# Designing a nanobody against a Sphingomonadales GFA family protein

A phenylalanine in a surface loop marks this site on the target, a GFA family protein from Sphingomonadales, and the starting nanobody reaches it with both CDR2 and CDR3. Every structure and effect described here comes from structure prediction, and no binding has been measured.

Target sequence: MTIARHAHCRCGQLTATCFGAPVRVSACHCRACQRRTGGPFSAQARFPIDKVTIAGAFRVWERVAESGRHAWYRWCGECGGTIAYTNEGLDGLIAIPIGAFADDANDVELHP

Starting nanobody: QVQLVESGGGSVQAGGSLRLSCAASGTISDFFVVGWFRQAPGKEREGVAALFIKERLRYYADSVKGRFTVSLDNAKNTVYLQMNSLKPEDTALYYCAAASETIDEVDGPEDYDYWGQGTQVTVSA

Co-folded model of the target and the binder:
């Protein structure tokens, strides 16, 4: 049985549907993640990309990490919420901010 | 120098299926993103689906999610748009588009550098 998890931006128009268990759930305390999220750490669940479908309109923001590797953040131009991001060097994986699952019935299982 | 050519358009009854192809004269897997757009008579060109090539991330407009599937066949240097459960409102001229570098808006035509000539899809009631 495959569990579907539903993430969405603050206004709801940009969605990610994630099938199956995440490969990894992590928190990052680096200063870049603190500035990006406005919190003391970022929390994300990473899924195989082939198990995730994105719908709605999004904008792309490309960032170069301290390592020199690129990351691409997909975010809602209407409300500012990040729905997903991908990282150079983590091929085949996509990160979903855990907060985007706040309305999903299974979200507490993703908290680091 | 890169040329994109769509094929596979045609007429079909509602509920039917079509598969569109987008072939590139260069290596299609070198693009950052390949997108499908459509334009119905009297309407603006709208984004339908996109494939972020190296990431393999698939995007769909809400109006087509669950019905359309975008995919890449590297061996044939071709991106496909499989269109199932077609509706009369899917009737439009369908374009393949590509960008070599990152884009700002996934459904923004202005961000795509290369365009095909389009292939007509007509869905009758």
């Amino acid at each position: 049985m495959t569990i579907a998890r539903h993430a969405h931006c603050r206004c709801g128009q940009l969605t990610a549907t994630c099938f199956g268990a995440p490969v990894r759930v992590s928190a990052c305390h680096c200063r870049a993640c603190q500035r990006r999220t406005g919190g003391p750490f970022s929390a994300q669940a990473r899924f195989p990309i082939d198990k995730v479908t994105i719908a709605g309109a999004f904008r792309v923001w490309e960032r170069v990490a301290e390592s020199g590797r690129h990351a691409w953040y997909r975010w809602c131009g209407e409300c500012g919420g990040t729905i997903a991001y991908t990282n150079e060097g983590l091929d085949g994986l996509i990160a979903i901010p855990i907060g985007a699952f706040a309305d999903d019935a299974n979200d507490v299982e993703l908290h680091p | 120098q890169v040329q994109l050519v769509e094929s596979g358009g045609g007429s079909v009854q509602a509920g039917g299926s079509l598969r569109l192809s987008c072939a590139a004269s260069g290596t299609i897997s070198d693009f950052f993103v390949v997108g499908w757009f459509r334009q119905a008579p009297g309407k603006e060109r709208e984004g339908v689906a996109a494939l972020f090539i190296k990431e393999r991330l698939r995007y769909y407009a809400d109006s087509v999610k669950g019905r359309f599937t975008v995919s890449l066949d590297n061996a044939k240097n071709t991106v496909y748009l499989q269109m199932n459960s077609l509706k009369p409102e899917d009737t439009a001229l369908y374009y393949c588009a590509a960008a070599s570098e990152t884009i700002d808006e996934v459904d923004g035509p202005e961000d795509y550098d290369y365009w095909g000539q389009g292939t007509q899809v007509t869905v009758s009631a």

Numbering runs sequentially along each chain, without an antibody scheme. Changes are always in the binder, and each candidate is compared with the baseline, the best design so far.

## V106→I

Is there room for another carbon beside the target's phenylalanine, F58? Binder V106, in CDR3, rests against it and shares a backbone hydrogen bond with it.

The modelled interface deteriorates, and the candidate cannot be placed reliably. Extra bulk may push the paired backbones apart.

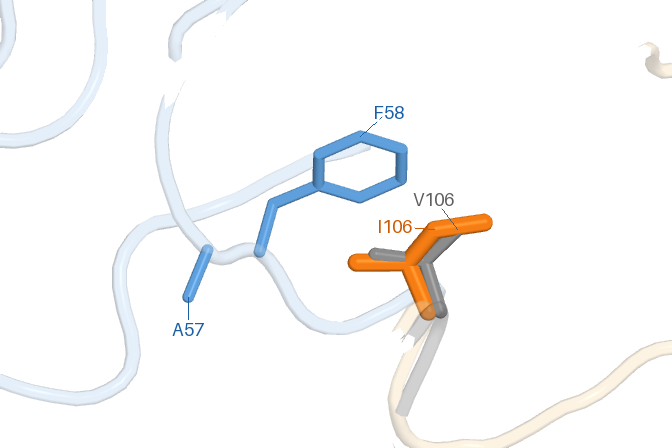
V106→I beside target A57 and F58, with the old side chain gray, the new one orange and target residues blue. Only one of the repeated predictions is pictured each time, with dashes for its possible hydrogen bonds; a bond that most other predictions lack is treated as absent in the text.

## R56→D/L57→V

What follows from a charge reversal and a shorter side chain in CDR2? Binder R56 grazes target I49 and G92, while L57 nestles against target I49, R74 and I94.

The pair underperforms in silico, with no dependable binding geometry. Valine may fall short of the target's isoleucines, but the new acid could also be responsible.

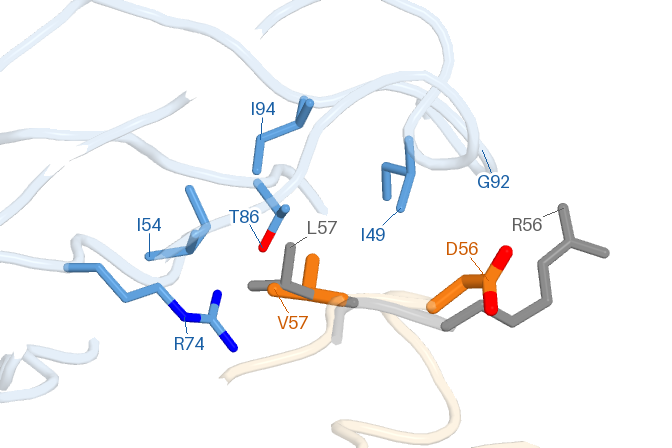
R56→D/L57→V overlaid on the earlier pose, near target I49, R74, G92 and I94.

## L57→V/T102→I

How does that valine fare with a greasier CDR3? Binder L57 meets target I49, R74 and I94, and T102 only brushes target V60, E62 and W72.

This candidate is inferior by the score, and its placement is uncertain. Both pairs share V57, which casts suspicion on it without isolating it.

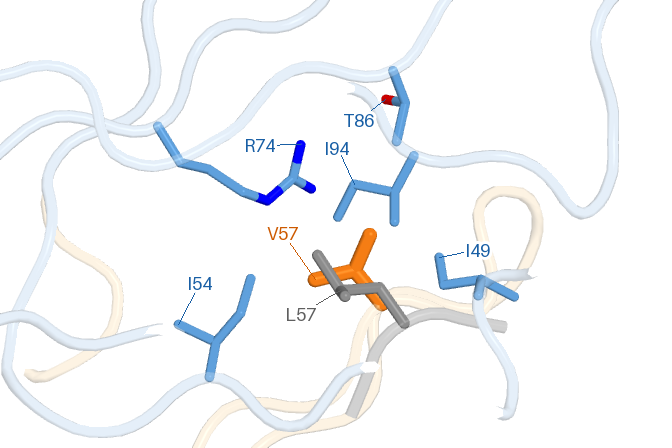
L57→V among target I49, I54, R74 and I94.

## L57→I

Can an isomer replace binder L57 against target I49, R74 and I94?

The change is computed to be unfavorable, leaving no trustworthy pose. Isoleucine is just as large and nonpolar but branches nearer the backbone, so this patch probably selects for shape.

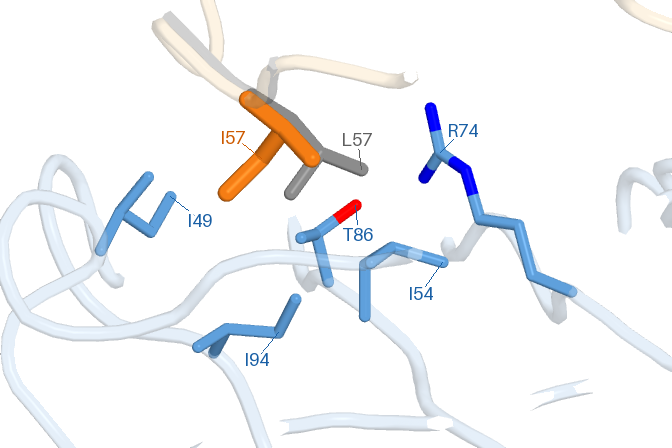
L57→I overlaid on the earlier pose, near target I49, R74 and I94.

## D104→M/E105→G

Does CDR3 need these acids? Binder D104 forms a salt bridge with target R59 and a backbone hydrogen bond with target V60, while E105 leans on the same arginine.

The score is essentially unchanged, so the baseline stays. M104 lies against target R59 and keeps the backbone bond, and G105 skims target F58 and R59. The salt bridge appears dispensable, perhaps because water competes for such surface charges.

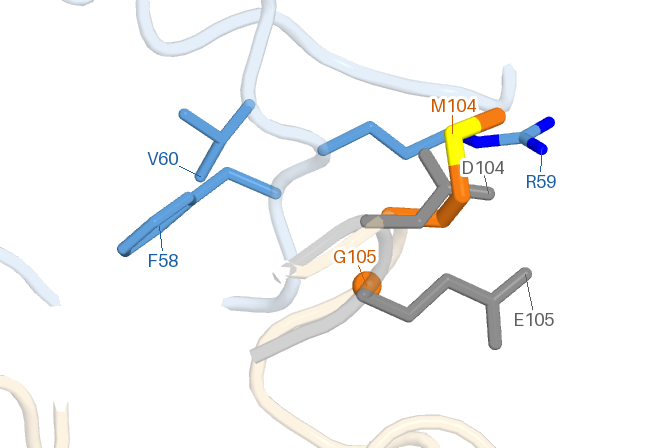
D104→M/E105→G beside target F58, R59 and V60.

## Y59→I

Can an aliphatic side chain stand in for binder Y59, the CDR2 residue lying against target F58?

The candidate is expected to be a weaker binder and finds no convincing pose. Isoleucine's early branch may fit poorly here, though the contacts do not establish a cause.

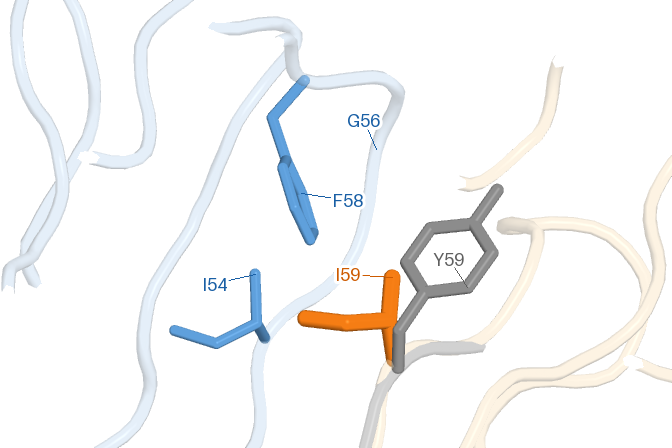
Y59→I overlaid on the earlier pose, near target I54, G56 and F58.

## E105→Q

What if binder E105, which rests on target R59, keeps its shape but loses its charge?

The modelled interface improves, and Q105 joins the baseline. The glutamine makes only glancing contact with target A57, F58 and R59, which does not explain the gain. Less charge repulsion within the acidic CDR3 is one possibility.

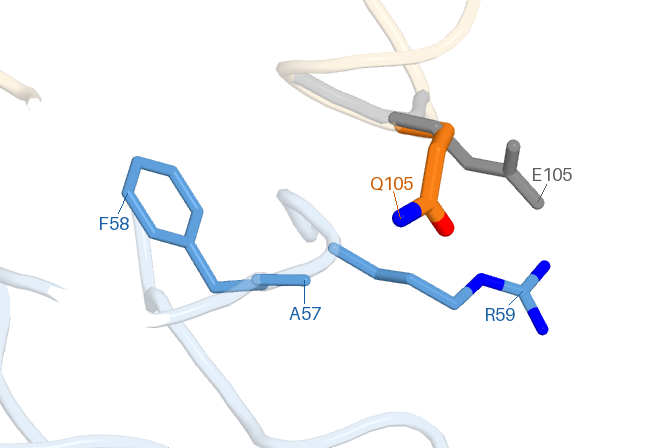
E105→Q beside target A57, F58 and R59.

## R58→K/D104→Q

What do a different base and a neutral amide do together? In this baseline, binder R58 in CDR2 just grazes target I54, and D104 bridges to target R59 while bonding to the backbone of target V60.

The pair performs about equally in silico and is not adopted. K58 lightly touches target T53 and I54, and Q104 keeps only the backbone bond. Again the salt bridge seems optional.

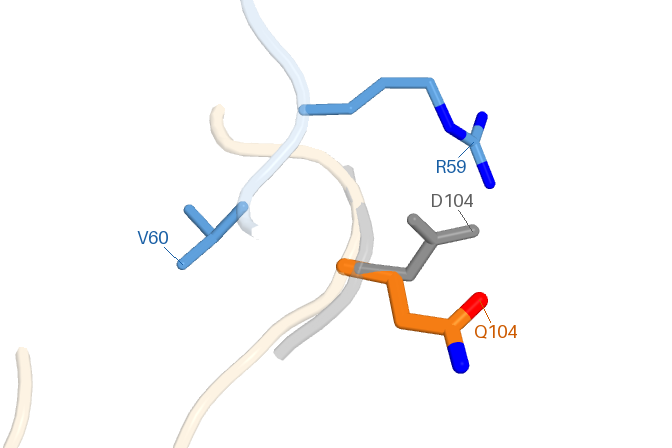
D104→Q beside target R59 and V60.

## D104→K

Can binder position 104 take a positive charge? Its aspartate pairs with target R59, alongside the backbone bond to target V60.

On this baseline the change is computed to be strongly unfavorable, and no reliable pose emerges. Repulsion from the arginine could contribute, though one sequence background cannot establish a rule.

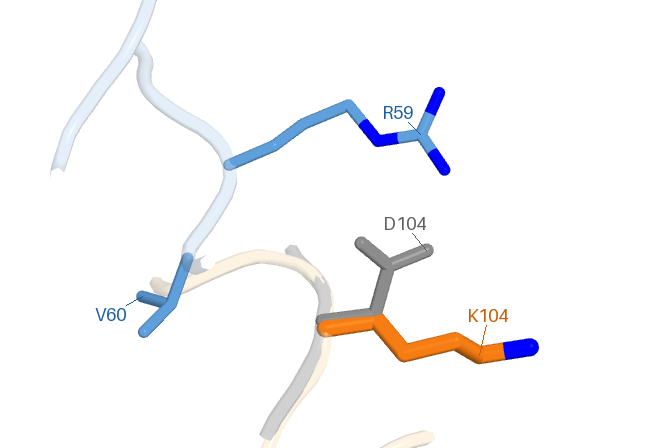
D104→K overlaid on the earlier pose, near target R59 and V60.

## E55→Y

How does an aromatic ring compare with binder E55? This CDR2 glutamate forms a salt bridge with target R74, and both touches and hydrogen-bonds to target T86.

The candidate is far inferior by the score, with its position on the target unresolved. Tyrosine cannot supply the negative charge that probably anchors CDR2 here.

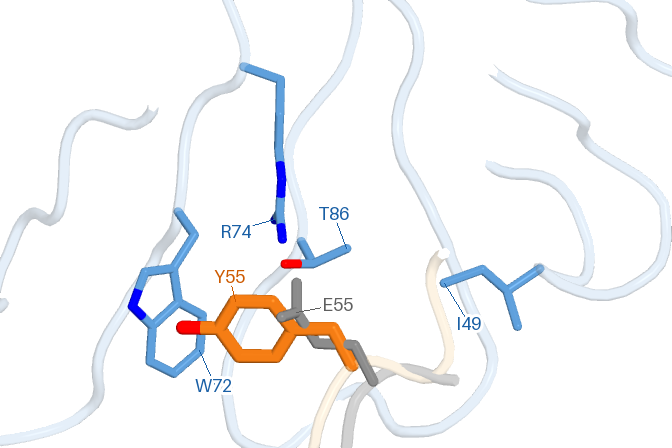
E55→Y overlaid on the earlier pose, near target W72, R74 and T86.

## F32→D/L57→M

What happens when a ring becomes an acid and leucine loses its branch? Binder F32, in CDR1, lies against target W72, and L57 now contacts target I49, I54, R74 and I94.

The modelled interface deteriorates sharply, and no credible pose remains. Aspartate is a poor partner for tryptophan's face, and flexible methionine may fill the patch less snugly. Either could be the cause.

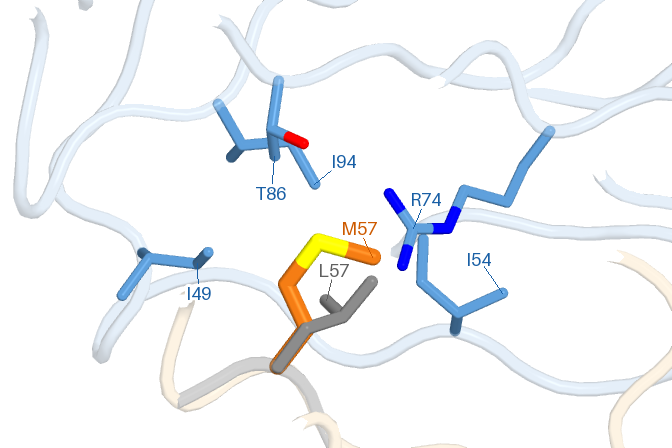
L57→M overlaid on the earlier pose, near target I49, I54, R74 and I94.

## L57→W/D104→V

Does more nonpolar surface suit these positions? Binder L57 sits among target I49, I54, R74 and I94, while D104 bonds to target R59 and V60.

A much weaker binder is expected, and the model cannot settle on a placement. Tryptophan plausibly overfills leucine's space, although the valine's share is unknown.

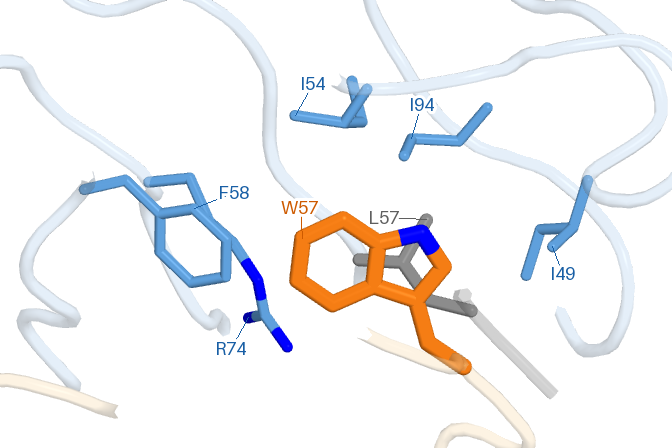
L57→W among target I49, I54, F58, R74 and I94.

## E101→K

Can reversing a charge matter at binder E101, a CDR3 residue with no steady target contact?

The candidate outperforms in silico and becomes the baseline, carrying K101 with Q105. The lysine has no steady contact either, but neighboring T102 now rests on target V60 and hydrogen-bonds to target E62 and W72. The effect is probably indirect, through loop shape or overall charge.

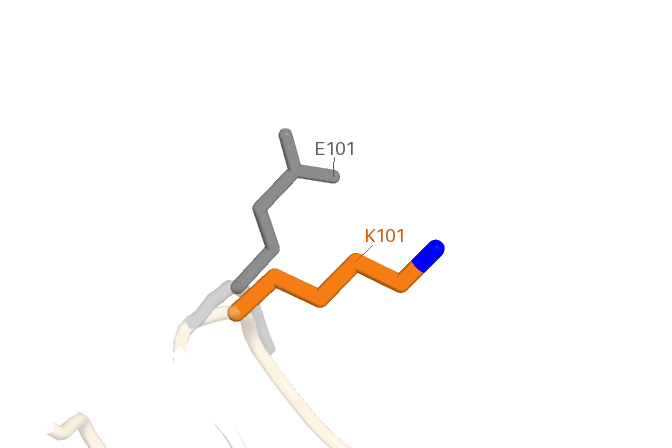
E101→K, with no target residue close enough to be drawn.

## R58→E

What does the opposite reversal do in CDR2? In the new baseline, binder R58 hydrogen-bonds to the backbone of target D50 and V52, and its own backbone pairs with target I54.

The result is far inferior by the score. E58 merely brushes target I54. Binder T102 also loses its contact with target V60 and its bond to W72, although binder F52 gains contact with that valine. Glutamate cannot donate hydrogen bonds to backbone carbonyls and may be repelled by target D50, which would fit the earlier tolerance of lysine.

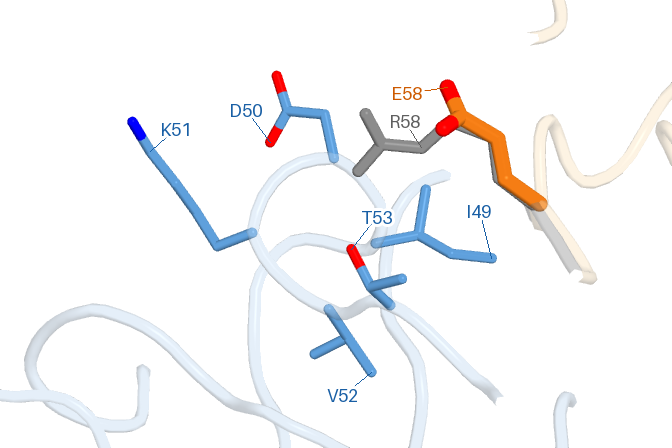
R58→E beside target D50, K51 and V52.

## D104→K

How does this lysine behave with K101 present? Binder D104 still has its salt bridge to target R59 and backbone bond to target V60.

The modelled interface holds about level, and the baseline stays. K104 gives up the bridge but keeps the backbone bond. Simple repulsion therefore cannot fully explain the earlier loss; the contacts that binder T102 gained with K101 may make the loop more forgiving.

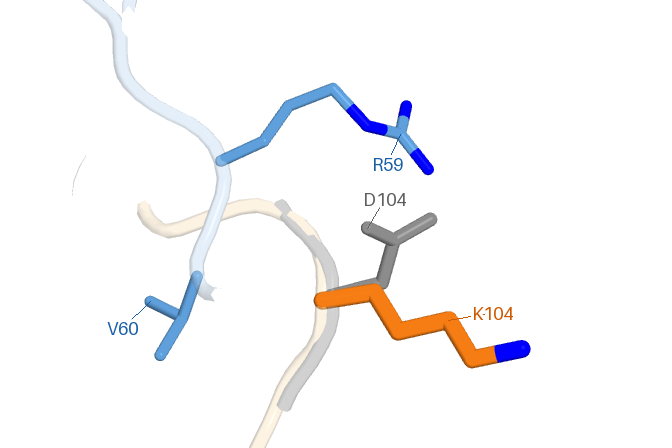
D104→K beside target R59 and V60.

## V106→Y

Could a ring at binder position 106 pair with target F58? The valine there touches that residue and bonds to its backbone.

The change is computed to be highly unfavorable, with no well-defined pose. As with isoleucine, a larger side chain probably crowds the backbone pairing.

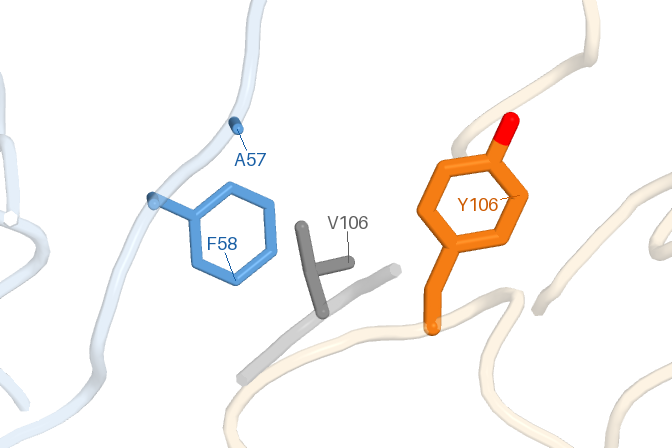
V106→Y beside target A57 and F58.

## E55→S/I103→W

What comes of shrinking one residue and enlarging another? Binder E55 engages target R74 and T86, while I103 in CDR3 skims target V60.

The pair underperforms by a wide margin in silico and cannot be positioned with confidence. Serine, like tyrosine, forfeits the salt bridge, a likely cause, though tryptophan's bulk may add to the loss.

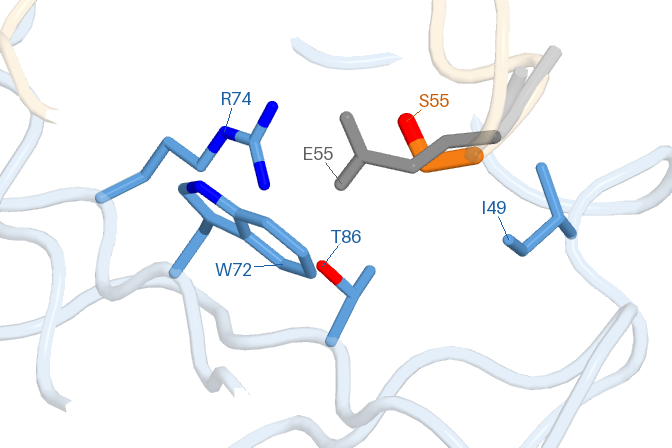
E55→S overlaid on the earlier pose, near target W72, R74 and T86.

## Y59→E/D104→K

How do an acid in CDR2 and a base in CDR3 combine? Binder Y59 now lies against target G56 and F58, and D104 bonds to target R59 and V60.

The candidate is expected to be a stronger binder, and both changes enter the baseline. E59 rests against target I54 and F58, K104 keeps the backbone bond, and binder V106 gains contact with target A57. Since D104→K alone made little difference on the same baseline, the gain probably comes from E59 or from the combination. Glutamate's unbranched stem may fit where isoleucine did not, so a ring seems unnecessary.

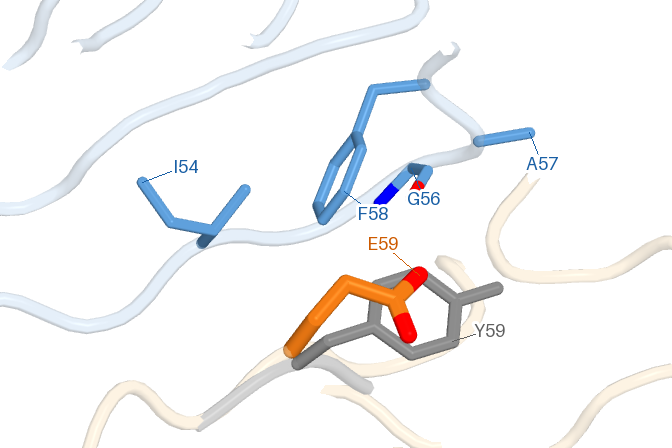
Y59→E beside target I54, G56, A57 and F58.

## V106→Y

Does tyrosine fit in this new setting? Binder V106 now touches target A57 and F58 and retains its backbone bond to the latter.

Again the modelled interface deteriorates severely, leaving no reliable placement. The same result on different baselines suggests a persistent limit on space.

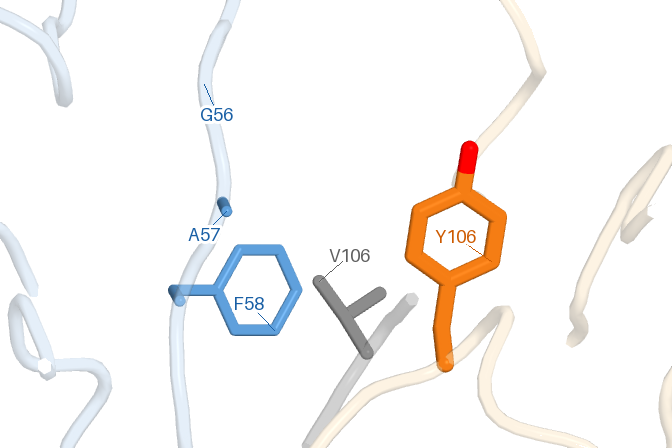
V106→Y beside target G56, A57 and F58.

## What the predictions favor

The best design carries Y59→E/E101→K/D104→K/E105→Q. It is far superior to the start by the score, and its interface is predicted with confidence.

Final nanobody: QVQLVESGGGSVQAGGSLRLSCAASGTISDFFVVGWFRQAPGKEREGVAALFIKERLREYADSVKGRFTVSLDNAKNTVYLQMNSLKPEDTALYYCAAASKTIKQVDGPEDYDYWGQGTQVTVSA

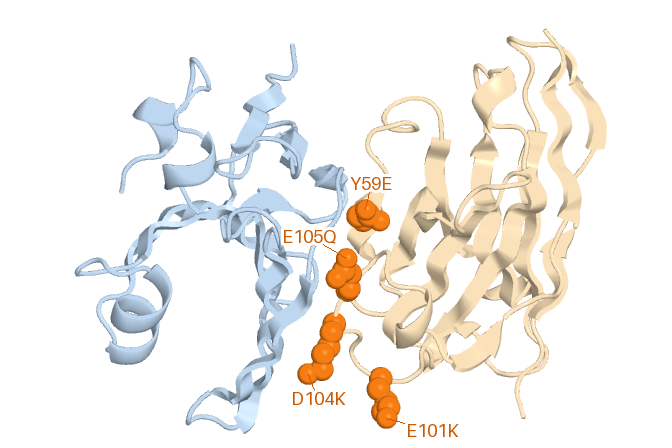
The final complex, with the target pale blue, the binder pale orange and side chains that differ from the start as orange spheres.

The predictions favor a binder that pairs its backbone with the target's I54 to V60 stretch, here through R58, Y60, K104 and V106. Side chains must suit that close approach: a small valine at binder position 106 beside target F58, and glutamate at 59 in preference to isoleucine. Binder F32 on target W72, F52 on target F58 and R74, and framework K65 on target A55 complete the surface, though none is tested alone.

In CDR2, the model prefers an acid at 55 for target R74 and T86, leucine at 57 for the patch of target I49, I54 and I94, and a basic hydrogen-bond donor at 58 for the backbone near target D50. CDR3 does better with less acid at 101 and 105, and with T102 bonding to target E62 and W72. Position 104 can do without its salt bridge, although lysine there is tolerated only with K101 present.

The changes to avoid, by these predictions, are enlarging binder V106, reshaping L57, removing the charge of E55 and placing an acid at 58.